The target is an AraC family transcriptional regulator from Rheinheimera.

Target sequence: MNHQIYLSHGCAVLKSVSLHTDVHAHLAHQWTFSLDAKPFSLWLDEHWQQATEIFIPSQRPHQFAEQSGLFLTVLIDADCTVQYQTQLQHLLQRHIAGGSSSDLSGFLQALTALRQISDNRIRQVLALIETAQTESDCSANSLAGKVALSPGRFLHLFKAQTGVPLRKYLRWQKLLRVFRALAAPNPPAFTELALQAGFYDAAHLANEIRQSFGLALSDIVHNSQFFQDNLPQIR

Starting nanobody, numbered sequentially along the chain: QVQLVESGGGLVQPRGSLRLSCAASGFTSRILSMSWYRQAPGKEREMVSTIINILGDTNYSDSVKGRFTISRDNAKNTVYLHMNSLKPEDTAVYYCNARAFSELPWGQGTQVTVSS

Backbone model:
């Protein structure tokens, strides 16, 4: 089993024994650490480099070379932190480890403080999207109507407040619905999983997984354990 | 100054037990994991065990599984390696290493010798 994947609201933490991906990009911010003191090789900012820790901002293309070891990856949803990347980096670099089990909880609470959506209408929309069961609940027209805006003004406001276009945010949310379903008891087959999450079909899901994570969906499913609600929720 | 100080090494008979300690001080960023490595004469340094602080998870090399236990005292910022059922092949210098956000220091090491 390569990955242990801990899902929470607004973030995921991955413990891995190997890294190897195609070139990919995803909406989440990523911080990856070597836990066995060996550098890993990655392609980032258009060149190969070695690191023992790396921060990869949202939507930045990257690739990990094939390597074994012990790795920790933190994925953080980018819905409110894009404009605060420097503060996020500083927060992640702070400081002497505490002596209690609340160290992860305190870290996640500090991440929540960085989520600053100032417009109440966009906060409402984000909550609606997070609780949606299908993509049909989240059309630009439907969401704009719920907050009494034209679709054009809504899309502009959404991007101004979150830093990402609605379509990219919704695509990311579909992927998160897939991973939550995989963490549930008795997950559905890939075809049903794709449709329930709002993808056109299983092939569409497989393509999005490869583009977002540089891995085949089947490899993730067969080589990963999923844990849900083991981390403090980020609101 | 970032420091890792190992202690608890020594001479022990086969099937004996020993507890190593590693005290961490001076870190300027959060420690994510702490690890034990060992290096026998003429061999490469190898990972023995790791504790991942933020998950509370532990990892062991195959050669020590079931015999060694890693634990951490967060209040003292100290990690322990409880070694049981020791074998002559466990003879090595044992090193502590910590992964923090911006630091990856090593201790100076402590000798463990299992006589036969």
């Amino acid at each position: 089993m390569n990955h242990q994947i801990y899902l929470s609201h607004g973030c995921a933490v991955l413990k891995s024994v190997s890294l190897h991906t195609d070139v990919h990009a995803h909406l989440a911010h990523q911080w990856t650490f070597s836990l066995d003191a060996k550098p890993f090789s990655l392609w980032l900012d258009e060149h190969w480099q070695q690191a023992t820790e790396i921060f990869i901002p949202s939507q930045r293309p990257h690739q990990f070379a094939e390597q074994s070891g012990l790795f920790l990856t933190v994925l953080i949803d980018a819905d409110c932190t894009v404009q605060y990347q420097t503060q996020l980096q500083h927060l992640l670099q702070r400081h002497i480890a505490g002596g209690s089990s609340s160290d992860l909880s305190g870290f996640l609470q500090a991440l929540t403080a960085l989520r600053q959506i100032s417009d109440n209408r966009i906060r409402q929309v984000l909550a609606l999207i997070e609780t949606a069961q299908t993509e049909s609940d989240c059309s630009a027209n439907s969401l704009a109507g719920k907050v009494a805006l034209s679709p054009g003004r809504f899309l502009h406001l959404f991007k101004a407040q979150t830093g990402v276009p609605l379509r990219k945010y919704l695509r990311w949310q579909k992927l998160l619905r897939v991973f939550r379903a995989l963490a549930a008891p008795n997950p559905p087959a890939f075809t049903e999983l794709a449709l329930q999450a709002g993808f056109y079909d299983a092939a569409h899901l497989a393509n999005e997984i490869r583009q977002s994570f540089g891995l085949a969906l089947s490899d993730i499913v067969h080589n990963s354990q999923f844990f849900q609600d083991n981390l403090p929720q980020i609101r | 100054q970032v420091q890792l100080v190992e202690s608890g090494g020594g001479l022990v008979q086969p099937r004996g037990s020993l507890r190593l300690s590693c005290a961490a001080s001076g870190f300027t960023s959060r420690i994510l994991s702490m690890s034990w490595y060992r290096q026998a004469p003429g061999k490469e340094r190898e990972m023995v065990s790791t504790i991942i602080n933020i998950l509370g998870d532990t990892n062991y090399s195959d050669s020590v599984k079931g015999r060694f236990t890693i634990s951490r005292d967060n209040a003292k910022n100290t990690v322990y390696l409880h070694m049981n059922s020791l074998k002559p092949e466990d003879t090595a210098v044992y090193y502590c290493n910590a992964r923090a956000f911006s630091e990856l220091p090593w201790g100076q090491g402590t000798q463990v010798t299992v006589s036969s």

All structures here were predicted, and every binding outcome was inferred from them rather than measured.

## Variant 1: F101H

F101H led to a large loss of predicted affinity. In the starting design, this CDR3 phenylalanine lay against the target's W31, F33 and L92, whereas the histidine variant could not be placed with confidence. Histidine keeps a ring but is smaller and more polar, which probably suited that greasy patch poorly.

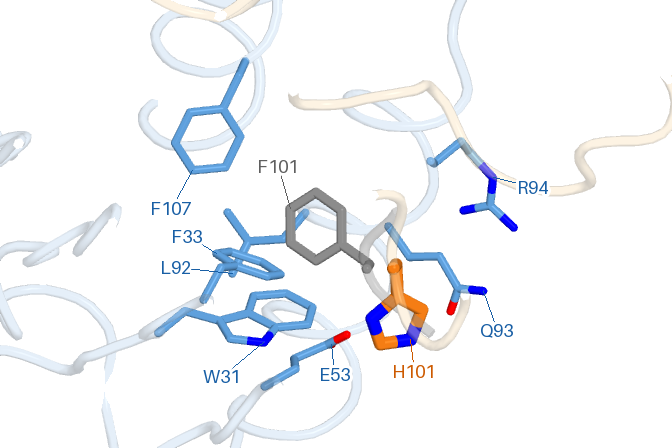
F101H near target W31, F33 and L92, with the old side chain in gray, the new one in orange and target residues in blue. In every panel, a dashed line is a polar contact in that particular model; the text counts only contacts that most of the models share.

## Variant 2: R99S

R99S was computed to be strongly unfavorable for binding. The CDR3 arginine had rested on target F33 and L35 while forming a salt bridge with target E53, and with serine no reliable complex emerged. Serine offers neither the long aliphatic stem nor the charge, and either loss could have mattered.

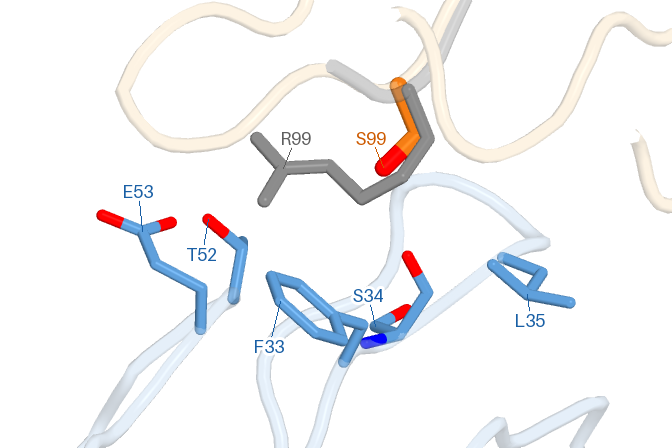
R99S laid onto the earlier design's pose, with target F33, L35 and E53.

## Variant 3: N53I

Modeling suggested that, with N53I, the binder gained affinity for the target, and the mutation was carried forward. The CDR2 asparagine had made no steady contact, and isoleucine only grazed target S102. Its neighbors gained more: binder I54 now packed against target F107, and binder L55 against target L104. The benefit may therefore have been indirect, with the branched side chain settling the loop against that hydrophobic surface.

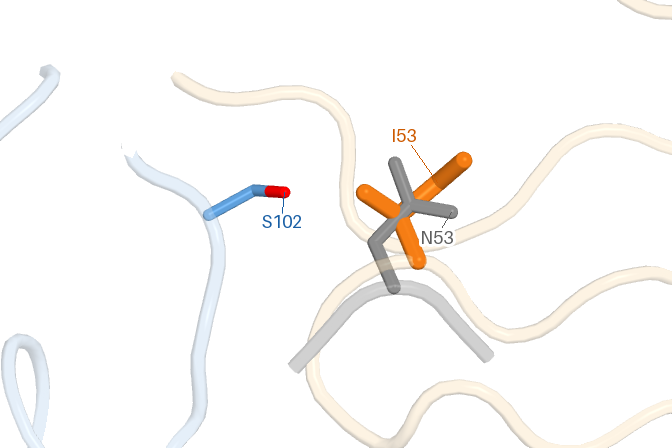
N53I beside target S102.

## Variant 4: S33M

With S33M added to the N53I design, predicted affinity decreased sharply. The small CDR1 serine had sat against target L35, and the methionine variant had no dependable pose. Methionine ordinarily pairs well with leucine, so the likelier problem was a lack of room.

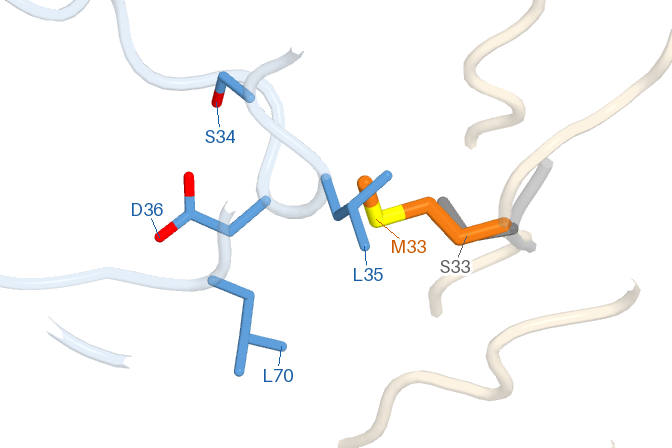
S33M superposed on the earlier design's pose, with target S34, L35 and D36.

## Variant 5: I52L

The I52L variant was predicted to bind far less tightly than the best design so far. In CDR2, I52 had contacted target K15 and L35, but with leucine the binding mode became uncertain. The two side chains match in size and are similarly hydrophobic, which points to shape: branching next to the backbone may have supported both the packing and the local conformation.

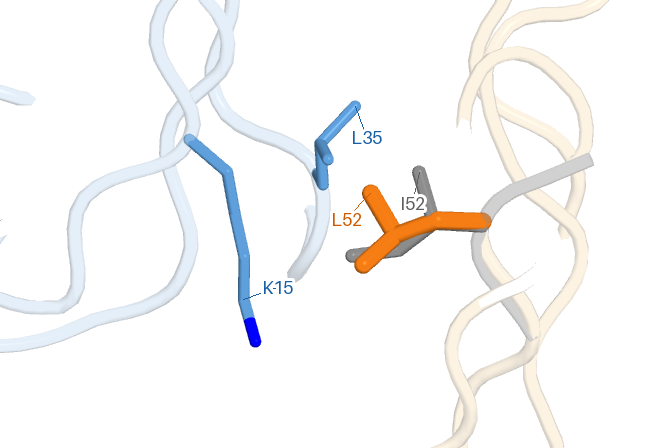
I52L laid onto the earlier design's pose, with target K15 and L35.

## Variant 6: F101S

F101S brought a steep drop in predicted affinity. In the N53I design, the phenylalanine touched target F33, L92, Q93 and F107. Serine instead hydrogen-bonded to target E53, as did the backbone of binder S102, while binder L55 lost its contact with target L104. The new polar bonds apparently could not replace a large ring covering hydrophobic surface.

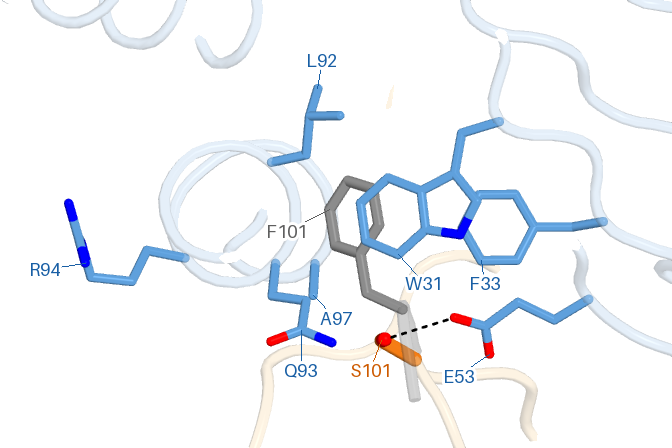
F101S with target F33, E53, L92 and Q93.

## Variant 7: F101K

F101K was highly unfavorable for modeled binding. It removed the ring that met target F33, L92, Q93 and F107, and no convincing arrangement of the complex remained. Lysine has length, and target E53 lay nearby, but a flexible, charged chain was presumably a poor substitute for a flat, nonpolar face.

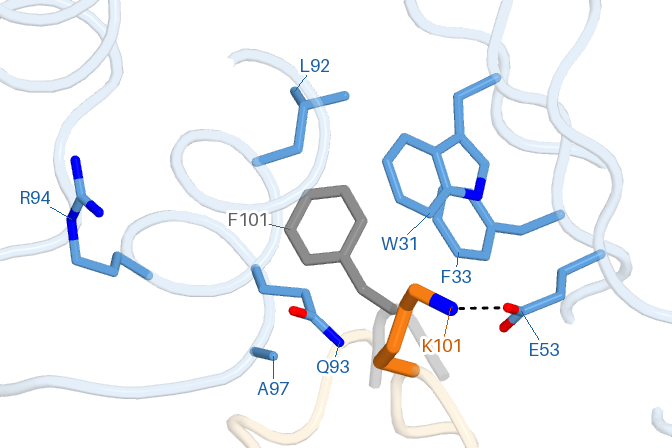
F101K among target W31, F33, E53 and L92.

## Variant 8: S33W

Upon S33W, the models suggested, the binder lost much of its affinity. Serine's contact with target L35 gave way to a complex too uncertain to interpret. As with methionine, the simplest reading is that a bulky side chain did not fit where CDR1 approached the target.

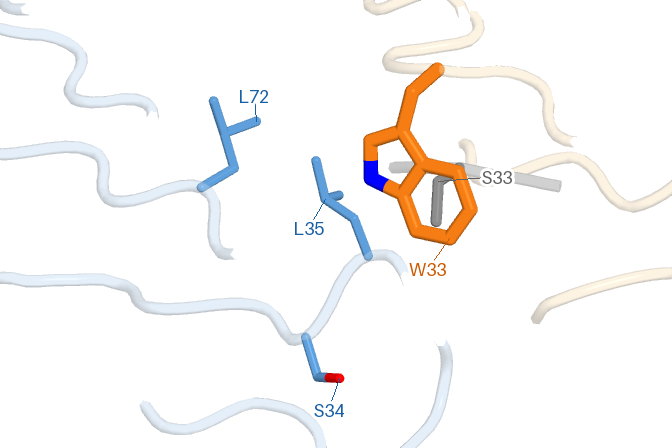
S33W with target S34, L35 and L72.

## Variant 9: L32W

The L32W variant's computed affinity fell a long way. This CDR1 leucine had nestled against F33 and L72, both on target strands, and the tryptophan variant could not be positioned reliably. Tryptophan is also hydrophobic, so its broad, rigid ring may simply have been unable to occupy leucine's place.

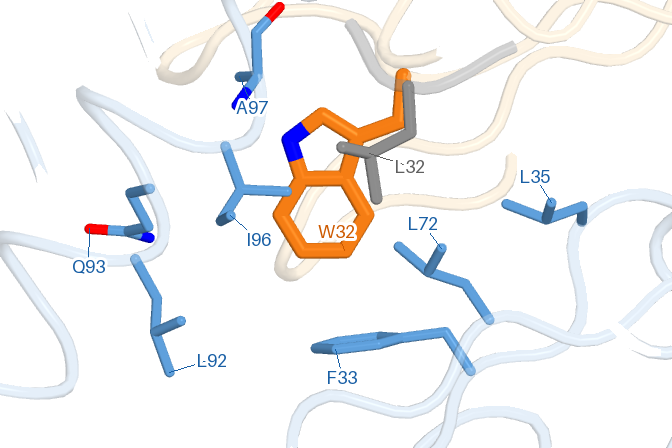
L32W near target F33, L35, L72 and I96.

## Variant 10: G56D

The G56D variant was predicted to bind more tightly than the best design so far, and the mutation was kept alongside N53I. Neither glycine nor aspartate at this CDR2 position touched the target consistently, so the contacts do not explain the gain. Replacing glycine might have restrained the loop, but that is conjecture.

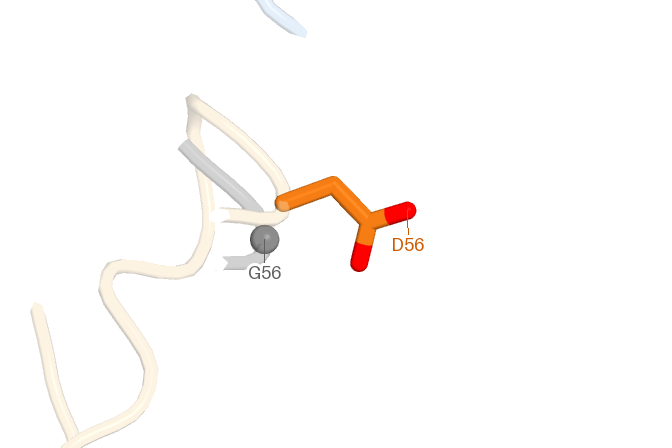
G56D, with no target residue close enough to be drawn.

## Variant 11: S102G

S102G, made in the binder carrying N53I and G56D, left predicted affinity about level and was not kept. The CDR3 serine had only brushed target Q93. With glycine, the backbone hydrogen-bonded to target E53, and binder R99 recovered its earlier salt bridge to that residue. These bonds brought no net benefit, perhaps because added flexibility or the cost of shedding water offset them.

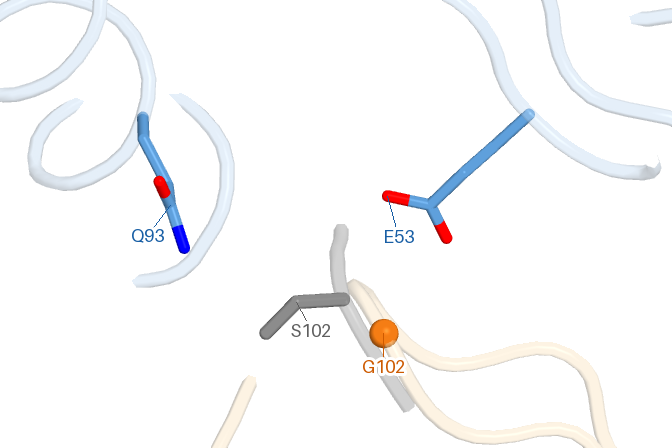
Binder S102G with target E53 and Q93.

## Variant 12: S29F

S29F was unfavorable for predicted binding. The CDR1 serine had made glancing contact with target A97, whereas phenylalanine leaned on target Q89 and Q93. Binder I54 also picked up target L72, and binder R99 formed its salt bridge with target E53. However, binder R30 lost both its hydrogen bond to the backbone of target S101 and its packing against target F107. Accommodating the ring may have shifted CDR1 at a cost greater than the gains.

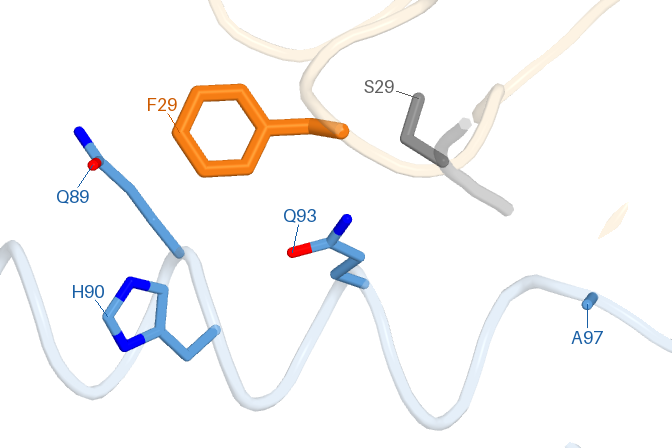
S29F with target Q89, Q93 and A97.

## Variant 13: R30S

Modeling suggested that, after R30S, the binder roughly retained its affinity, and the best design so far stayed unchanged. Arginine had lain across target I96 and F107 and hydrogen-bonded to the backbone of target S101, while serine scarcely reached target I96 and A97. The arginine thus seemed to contribute less than its contacts implied, which also cautions against blaming the S29F result on those contacts alone.

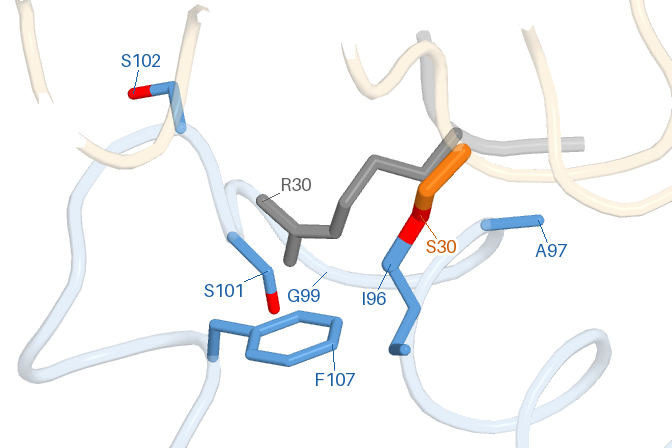
R30S near target I96, A97, S101 and F107.

## Variant 14: L32Y

The L32Y variant's expected affinity decreased greatly. Leucine had fitted against target F33 and L72, but tyrosine yielded no trustworthy pose. Together with the tryptophan result, this suggested that the site suited a compact aliphatic group, despite the aromatic partner on the target.

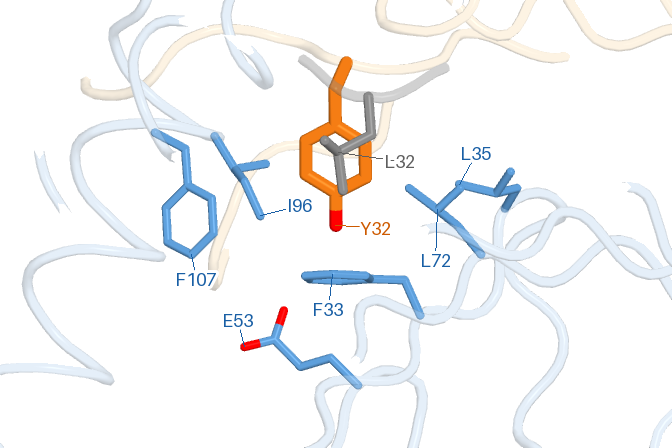
L32Y with target F33, L72, I96 and F107.

## Variant 15: I54H

The I54H variant was modeled as binding much more weakly than the best design so far. I54 had packed against target F107 and made a main-chain hydrogen bond with the backbone of target L104. With histidine, the binder's placement was unresolved. Histidine could in principle make the same backbone bond, so the nonpolar side chain probably helped hold this part of CDR2 in position.

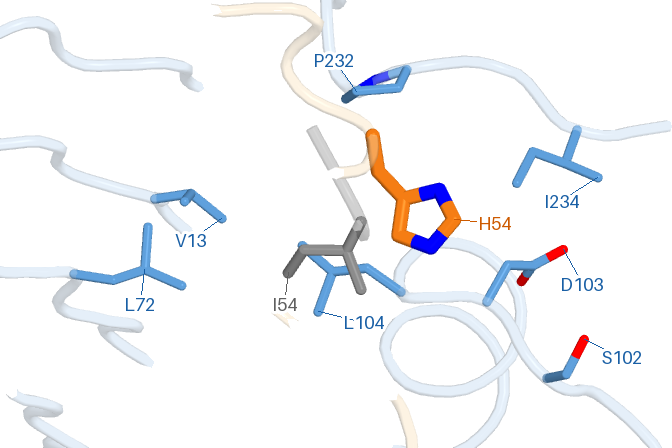
I54H near target V13, L72, D103 and L104.

## Variant 16: L32K

L32K caused a large loss of computed affinity. No well-defined interface replaced the one in which leucine met target F33 and L72. Lysine is slimmer than the aromatic replacements, but it would bring a charge onto a nonpolar surface, so both shape and hydrophobicity seemed to matter here.

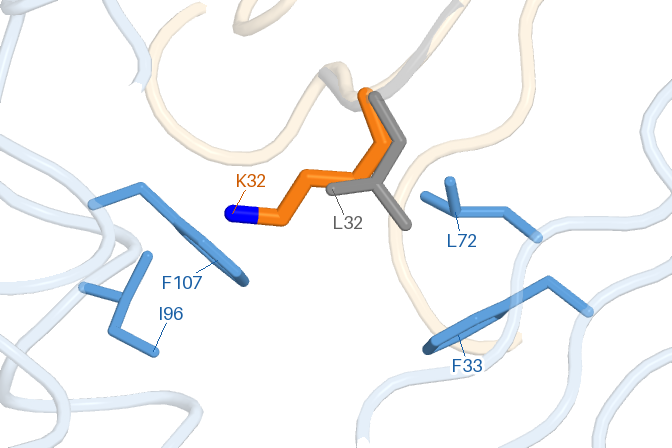
L32K overlaid on the earlier design's pose, with target F33, L72, I96 and F107.

## Variant 17: S33I

S33I was predicted to be very unfavorable for binding. Where serine had tucked against target L35, isoleucine left the pose in doubt. Methionine, tryptophan and isoleucine differ in shape, but all exceed serine in size, which fits a cramped site, although a role for the serine hydroxyl cannot be excluded.

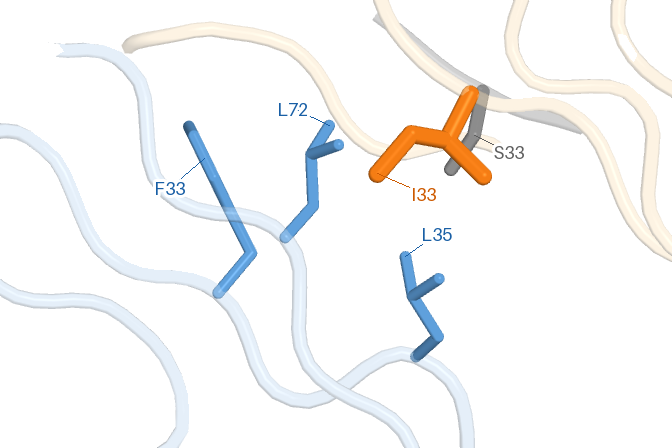
S33I with target F33, L35 and L72.

## The final design and what the predictions favor

The best design overall carried N53I and G56D, both in CDR2. Its predicted binding was far better than that of the starting nanobody, and its interface was modeled with moderate confidence.

Final sequence: QVQLVESGGGLVQPRGSLRLSCAASGFTSRILSMSWYRQAPGKEREMVSTIIIILDDTNYSDSVKGRFTISRDNAKNTVYLHMNSLKPEDTAVYYCNARAFSELPWGQGTQVTVSS

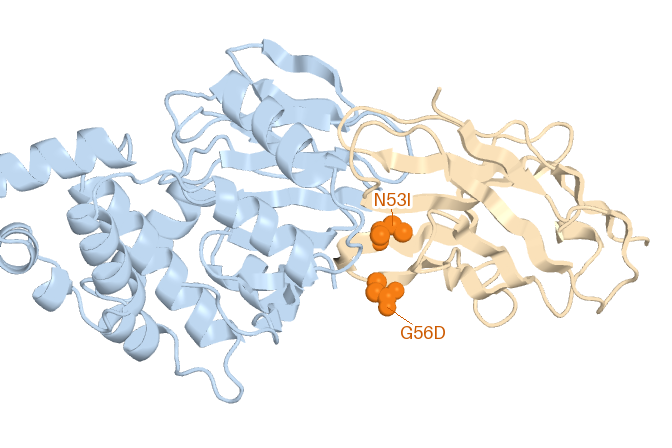
The whole final complex, with the target in pale blue, the binder in pale orange and the N53I and G56D side chains as orange spheres.

The predictions favor a closely fitted, largely hydrophobic interface. That means phenylalanine at binder position 101 against target W31, F33, I96 and F107, leucine at 32 against target F33 and L72, and a small residue such as serine at 33 beside target L35. They also favor isoleucine at 52 against target K15 and L35, isoleucine at 54 against target F107, and the long arginine at 99, which in the final model lay along target F33, L35 and E53 and hydrogen-bonded to target T52. Polar contacts from binder D57 and N59 to target K15, and from binder Y37 to target D36, were present but untested.

The predicted gains came from isoleucine at 53 and aspartate at 56, which hardly met the target themselves, while serine at 30 and glycine at 102 were tolerated. The models argue against extra bulk at binder positions 29, 32 and 33, against polar or charged replacements at 32, 54 and 101, against shortening 99 to serine, and against even a change of branching at 52.